The target is the RuvB C-terminal winged helix domain-containing protein.

Target sequence, possibly a single domain: MDRHGFDSLDRRLLATLVENFAGGPVGLDSLATAIGEERDTIEDVIEPYLIQQGYLMRTPRGRTATPKTWDYLGLRAPADRTQRGIFESE

Starting nanobody, numbered sequentially along the chain: EVQLVESGGGLVQPGGSLRLSCAASGFTLSGYAMSWVRQAPGKGLEWIGRIFAVGIAFYNPSLQSLVTISRDNSKNTLYLQMNSLRAEDTATYYCARGDYGGRGFDYWGQGTTVTVSS

Backbone model:
């Protein structure tokens, strides 16, 4: 458990959302597959606390990391759109 | 002023191991996502991996069994441990500070050169 009350699974979800999905939006099935957890565990156990604490949002297009998540991981959030790095394909 | 200075490169035999260092100044390393990137002679940049501020690391899948990223916050220094080195791992190795999502970077070091030769 870290200083934000997040356990290792909370941290893994947030890090995976940012690293593998550019912070979203991403569907529950894709997120569950990426972190290796059941959909119900993510939706009913992990996500509610992260949403309550302001790190995650459910949107019509899927789950999206908030600026708090980017800051927590040591990055700056994109200005409301996905930013591509020098190693990402166009 | 933000600076990143890589060191620890040199000549190593195939199958050998090497640990590279990246000394950071002008910012607190543990507050930022940090990456290692390399460039082999005549090739483009290849991403090795990233460690987030919370200590979780992600690696290029082709390299993940050979490399480990770590840091020592008391020395403000990032490390890259490389094992089972091969001739194709000959490259200039850079550390970089992550800026935004994906693999964009705002600061880079000058690099340290690793040569793997029998």
């Amino acid at each position: 458990m870290d200083r934000h009350g997040f356990d290792s699974l909370d941290r893994r979800l947030l890090a995976t959302l940012v690293e593998n999905f550019a912070g979203g939006p991403v569907g529950l099935d894709s997120l569950a597959t990426a972190i290796g957890e059941e959909r119900d565990t993510i939706e009913d156990v992990i996500e509610p606390y992260l949403i309550q604490q302001g790190y995650l949002m459910r949107t019509p297009r899927g789950r999206t990391a908030t600026p708090k998540t980017w800051d927590y991981l040591g990055l700056r959030a994109p200005a409301d759109r996905t930013q591509r790095g020098i190693f990402e394909s166009e | 002023e933000v600076q990143l200075v890589e060191s620890g490169g040199g000549l190593v035999q195939p199958g050998g191991s090497l640990r590279l260092s990246c000394a950071a100044s002008g910012f607190t390393l543990s507050g930022y996502a940090m990456s290692w990137v390399r460039q082999a002679p005549g090739k483009g940049l290849e991403w090795i991996g990233r460690i987030f501020a919370v200590g979780i690391a992600f690696y290029n899948p082709s390299l993940q069994s050979l490399v480990t990223i770590s840091r020592d916050n008391s020395k403000n220094t990032l490390y890259l441990q490389m094992n089972s080195l091969r001739a194709e791992d000959t490259a200039t190795y850079y550390c970089a500070r992550g800026d935004y999502g994906g693999r964009g970077f705002d600061y880079w070091g000058q690099g340290t050169t690793v040569t793997v030769s029998s």

All the structures and binding effects here come from computation, not from measurement.

What happens when the nanobody takes on A53I in CDR2, with R103Y and F105I in CDR3? The variant comes out far behind the starting design in the prediction. Originally, binder A53 rests against target L73 and shares a backbone hydrogen bond with it. Binder R103 forms a salt bridge with target E19 and joins F105 against target F87. Isoleucine may crowd the backbone pairing, and tyrosine gives up the charge, but the variant has no reliable pose in which to check either idea.

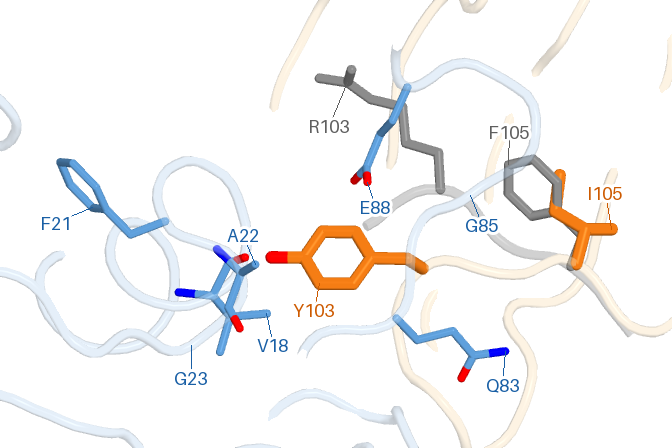
R103Y and F105I are overlaid on the earlier pose near target F21, A22 and G85, with old side chains gray, new ones orange and target residues blue. Each close-up shows one of several predicted models, with close polar atoms joined by dashes; the text follows the consensus of the predictions, so the two can differ.

How about I56Q in CDR2, plus D99Y and Y100T in CDR3? This set lands far behind in the prediction. In the current lead, still the starting design, I56 touches target R11 and A15, D99 pairs backbones with target R76, and Y100 lies along target R76, A77 and P78. A more polar residue at 56 and a smaller one at 100 could cost packing, though the new contacts are too uncertain to read.

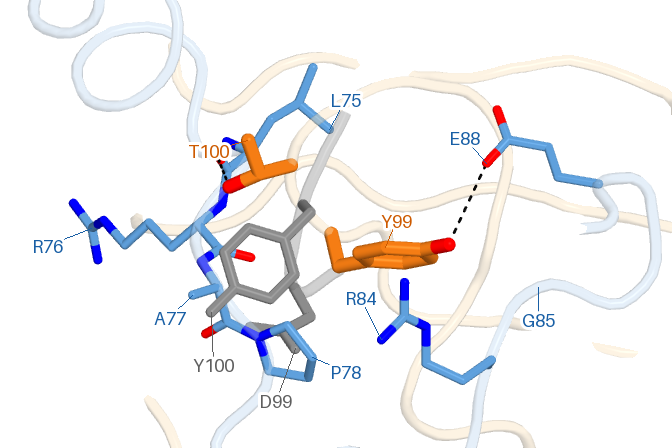
Y100T and D99Y are shown beside target R76, A77 and P78.

What do G98W, Y100M and G101T do together in CDR3? They put the variant far behind in the prediction, with no clear placement on the target. Binder G98 only grazes target G74 and L75, as G101 does target W70 and R76. Light contact need not mean spare room: glycine permits tight turns, so larger residues may reshape the loop just as it loses the Y100 ring.

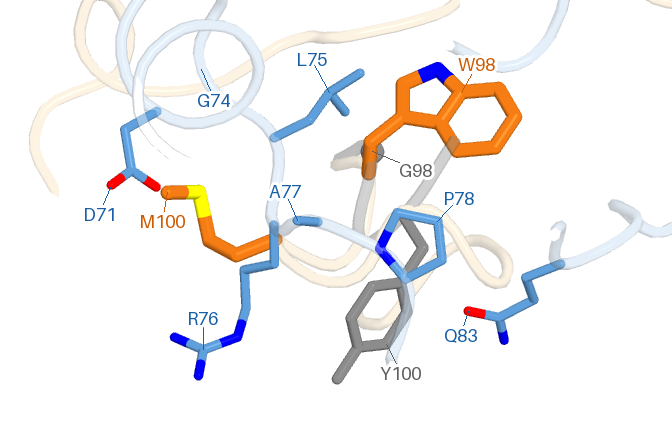
Y100M and G98W are laid onto the earlier pose beside target G74, L75, R76 and P78.

Where do R50P and A53Y in CDR2, with G104R in CDR3, leave the design? Far behind the current lead, according to the prediction. Binder R50 normally forms a salt bridge with target E19, which proline cannot supply. Tyrosine adds a large ring where A53 approaches target L73, and arginine replaces a glycine that skims target G85. No dependable pose emerges, so any of the three could be responsible.

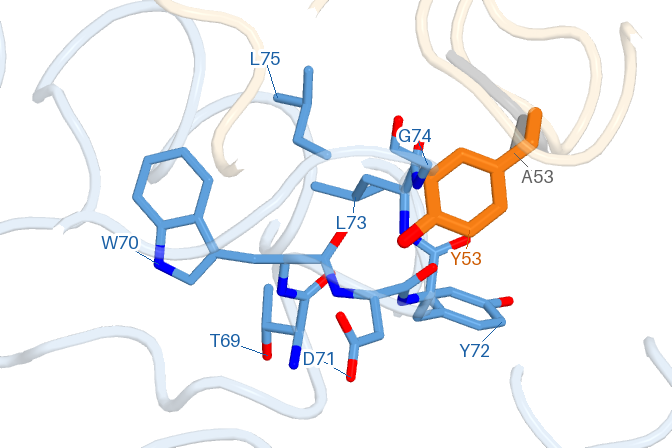
A53Y is superimposed on the earlier pose near target Y72, L73 and G74.

What if the replacements all stay hydrophobic, as with A53I, I56L and F105M? In the prediction, this variant falls far behind too. The original side chains meet target L73, target R11 and A15, and target F87, respectively, while their successors cannot be placed with confidence. Matching the general chemistry is apparently not enough, which suggests that size and branching matter at one or more of these sites.

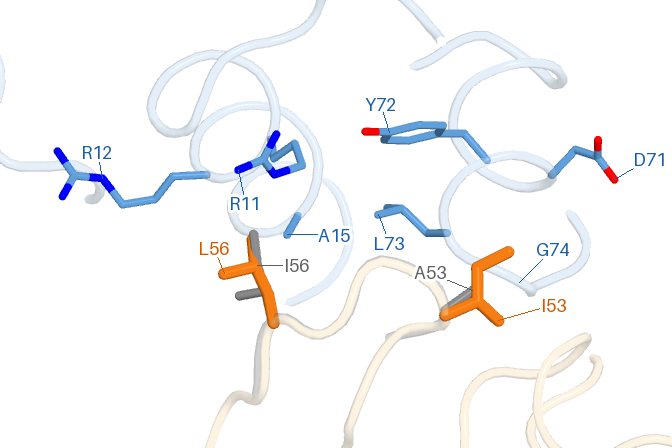
A53I and I56L appear with target R11, A15 and L73.

How does F52T in CDR2 fare alongside G101D and G102P in CDR3? It comes out far behind in the prediction. Binder F52 spreads its ring across target A15, V18, E19, L73 and L75, a largely hydrophobic patch that threonine is probably too small to cover. The two glycines make little or no contact, though replacing them could restrict the loop. Without a settled pose, these explanations cannot be separated.

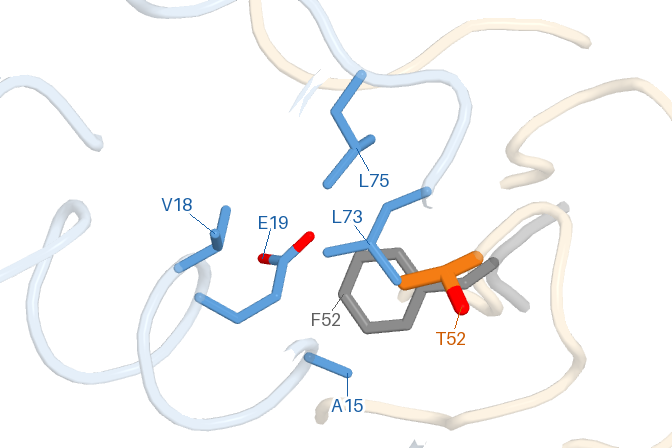
F52T is shown among target A15, V18, E19, L73 and L75.

And A53M combined with G98V and F105M? The prediction puts this variant far behind, and its binding arrangement is unresolved. Binder A53 and G98 are small residues beside the target stretch from L73 to L75, and both grow here, while F105 loses the ring that met target F87. Crowding along that stretch is a plausible cause, even with a side chain as flexible as methionine.

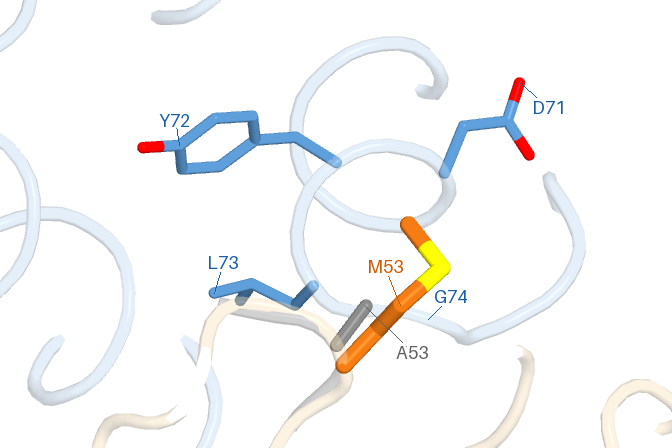
A53M appears next to target Y72, L73 and G74.

What comes of F58R in CDR2, with D99L and G102N in CDR3? The variant comes out behind in the prediction. Binder F58 lay against target A15, T16 and E19, whereas arginine hydrogen-bonds to target T16 and N20 and forms a salt bridge with E19. Binder L99 touches target R76 but lacks the old backbone bond, and N102 merely brushes the target's tail. The new polar contacts may not repay the lost ring and backbone pairing, since polar groups must shed water to meet.

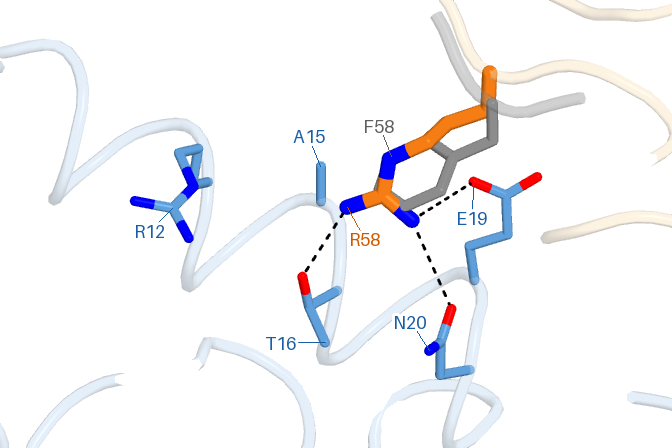
F58R is shown with target A15, T16, E19 and N20.

Which way do F52H, G98D and D99T move the design? They leave it behind the current lead in the prediction. Binder H52 hydrogen-bonds to target E19 and still meets L73 and L75, but gives up A15 and V18. Binder D98 presses a charged side chain against hydrophobic target L75, and T99 loses the backbone bond to target R76. Each could plausibly outweigh the new hydrogen bond.

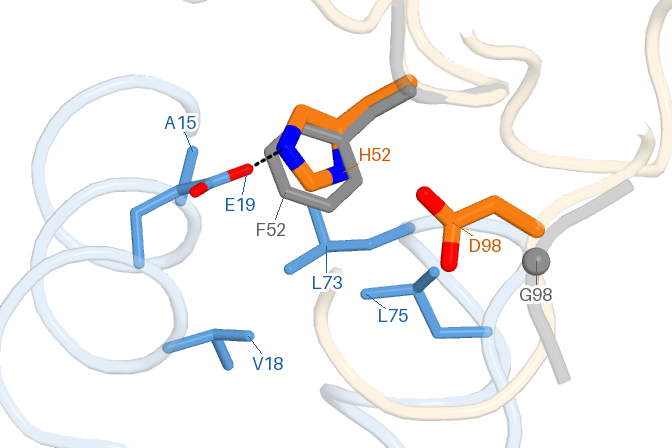
F52H and G98D are drawn near target V18, E19, L73 and L75.

What about G31S in CDR1, with D99V and G102R in CDR3? This variant comes out ahead in the prediction. Where binder G31 only grazed target G74, S31 makes a hydrogen bond to target R76 involving the backbone. Binder V99 trades its predecessor's backbone bond for a nonpolar contact with target P78, and Y100 takes over the pairing with R76 while also reaching target W70. Binder R102 just brushes target A22. Elsewhere, binder Y32 gains contact with target R76, and W108 leaves target F87. A closer fit along the target loop may explain the gain, and all three replacements carry forward into the current lead.

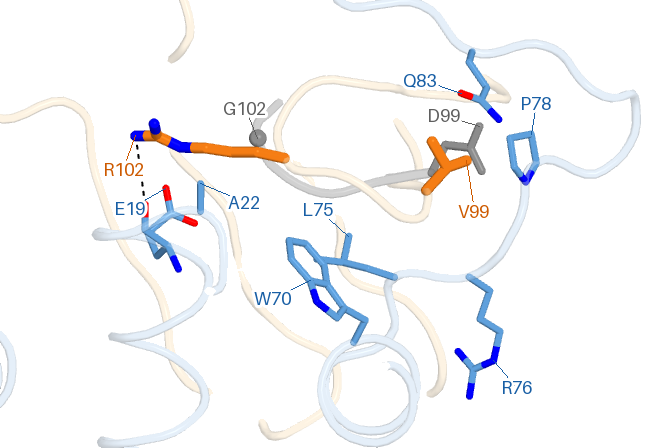
D99V and G102R are shown with target E19, A22, R76 and P78.

How does this lead respond to A53W, V54Y and F105E? It drops far behind in the prediction, with no trustworthy pose. Binder A53 sits against target L73, and its neighbor V54 against target R11 and Y72, so two large rings may overfill this part of the site. Glutamate also puts a charge where binder F105 met the ring of target F87.

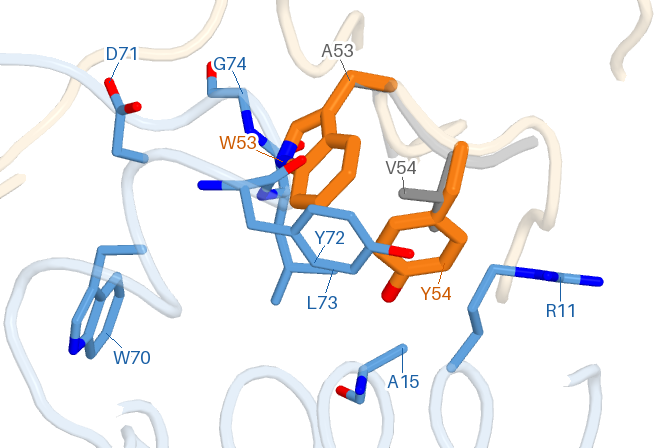
A53W and V54Y are overlaid on the earlier pose near target R11, Y72 and L73.

What is the effect of the smaller side chains in F52S, R103A and F105L? The variant finishes far behind in the prediction and cannot be positioned reliably. In the current lead, R103 only skims the target's tail, while F105 still meets target F87. Serine would leave the patch around target V18, L73 and L75 poorly covered, which makes the loss of binder F52 a reasonable suspect, though it is not tested alone.

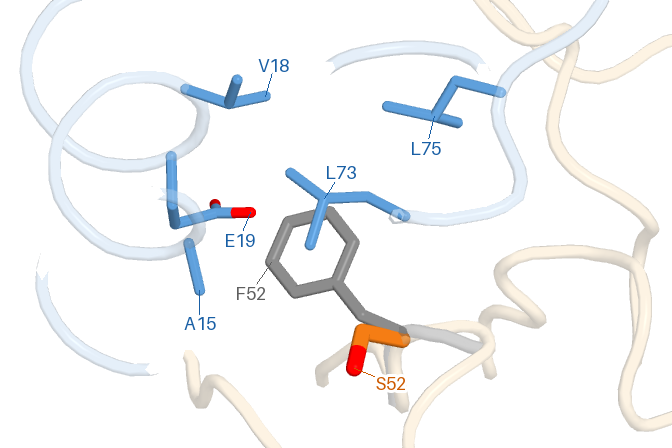
F52S is laid onto the earlier pose among target A15, V18, E19, L73 and L75.

How do S31Y, G98W and V99M compare with the current lead? They come out far behind in the prediction. All three enlarge binder residues along the same target loop: S31 bonds to target R76, G98 lightly touches target G74 through R76, and V99 rests on target P78. The new geometry is uncertain, but this much bulk may keep the backbones apart.

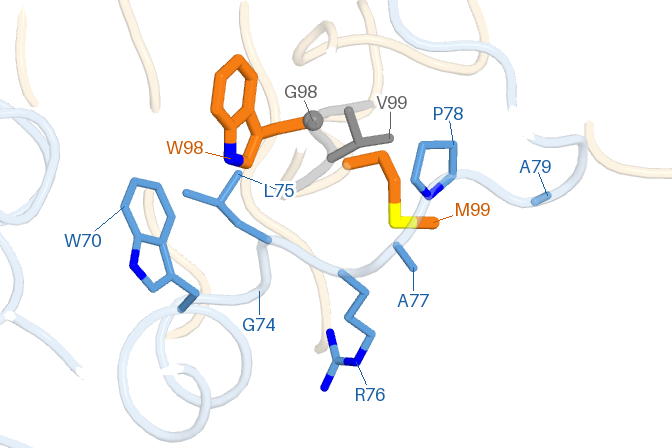
G98W and V99M are superimposed on the earlier pose beside target L75, R76 and P78.

What happens with F52W, Y100W and F105I? The prediction places the variant far behind. Binder W52 hydrogen-bonds to target E19 and keeps most of the old patch, apart from A15. Binder W100 moves toward target V18, E19, A22 and L75, abandoning the backbone bond to R76, and I105 loses touch with target F87. As the pose shifts, binder Y32, V37 and L45 lose contacts too. The tryptophans find surfaces to lie on, but seemingly at the expense of the wider fit.

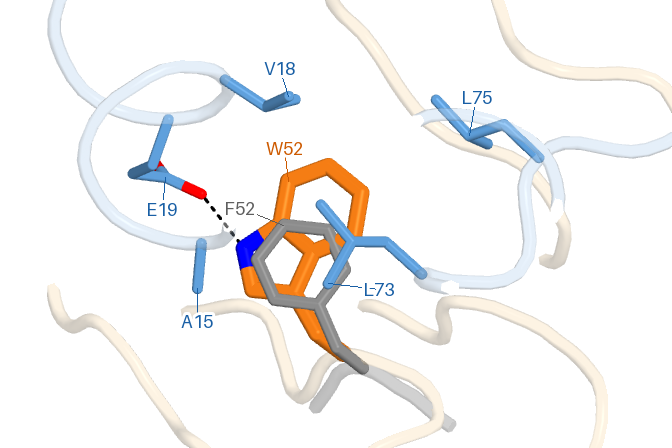
F52W appears with target A15, V18, E19, L73 and L75.

What if the end of CDR3 turns acidic through R103E, G104N and F105D? This variant ends up behind in the prediction. The old residues touched the target around G85 and F87, mostly lightly, and none of the new ones holds a steady contact. In the shifted pose, binder R102 gains a salt bridge with target E19, and Y100 reaches target P78. Those gains may be outweighed by the loss of the binder S31 bond to target R76 and of framework contacts with target I86 and F87.

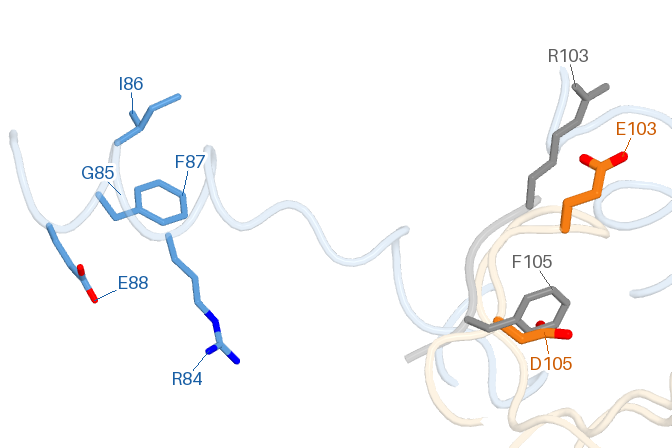
F105D and R103E are shown near target G85, I86, F87 and E88.

Where do V54I, Y100S and G104D take the design? Ahead of the current lead in the prediction, so all three are kept. Binder I54 retains valine's contacts with target R11 and Y72 and, with its extra carbon, also reaches L73. Binder S100 gives up tyrosine's packing against target W70 and R76 but hydrogen-bonds to the R76 backbone. The pose shifts, with binder V99 now pairing backbones with target R76 and R102 forming a salt bridge with target E19, while binder S31, Y32 and V37 lose contacts. Added hydrophobic contact and a reseated CDR3 may account for the gain. Binder D104 loses glycine's light touch on target G85, so the contacts do not explain its role.

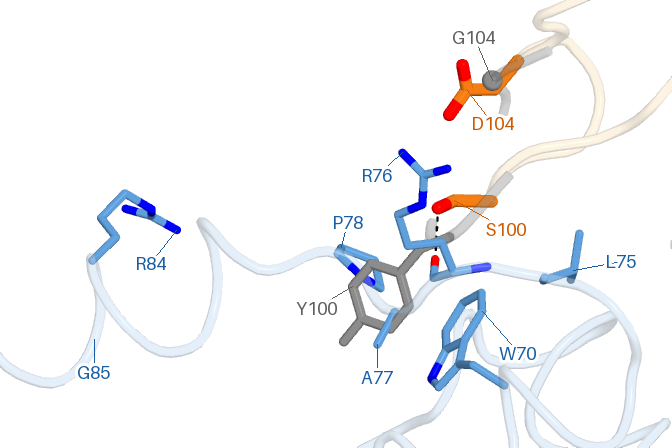
Y100S and G104D are drawn with target W70, R76, P78 and G85.

That variant is the best overall. Carrying G31S, V54I, D99V, Y100S, G102R and G104D, it comes out far ahead of the starting design in the prediction, with a confidently modelled interface.

Final nanobody: EVQLVESGGGLVQPGGSLRLSCAASGFTLSSYAMSWVRQAPGKGLEWIGRIFAIGIAFYNPSLQSLVTISRDNSKNTLYLQMNSLRAEDTATYYCARGVSGRRDFDYWGQGTTVTVSS

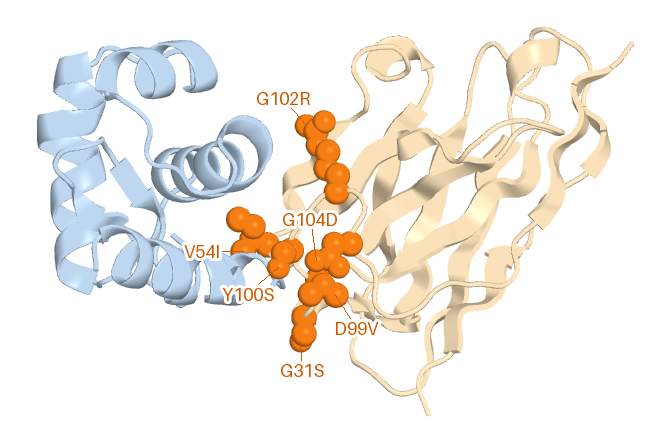
The whole final complex is shown with the target pale blue, the binder pale orange and the side chains that differ from the start as orange spheres.

For this target, the predictions favor close backbone pairing along L73 to R76. Binder A53 bonds to target L73, A33 to target G74, and V99 and S100 to target R76. Compact side chains suit these positions, although size alone does not settle position 99, where threonine appears in a losing variant. Alongside that pairing, the predictions favor a hydrophobic CDR2, with phenylalanines at 52 and 58 and isoleucines at 54 and 56, covering the target helix from R11 to E19 and the nearby Y72, L73 and L75. Binder arginines at 50 and 102 complement the charge of target E19. Contacts with target F87 seem dispensable, as the final interface does without them.

The predictions disfavor variants that enlarge binder A53, replace G98 or exchange F52, whether for something smaller or larger. An extra bond to target E19 is also no guarantee of progress when packing or backbone bonds are lost elsewhere. Because the replacements always come in groups, these preferences are inferences from combinations, with no single change tested on its own.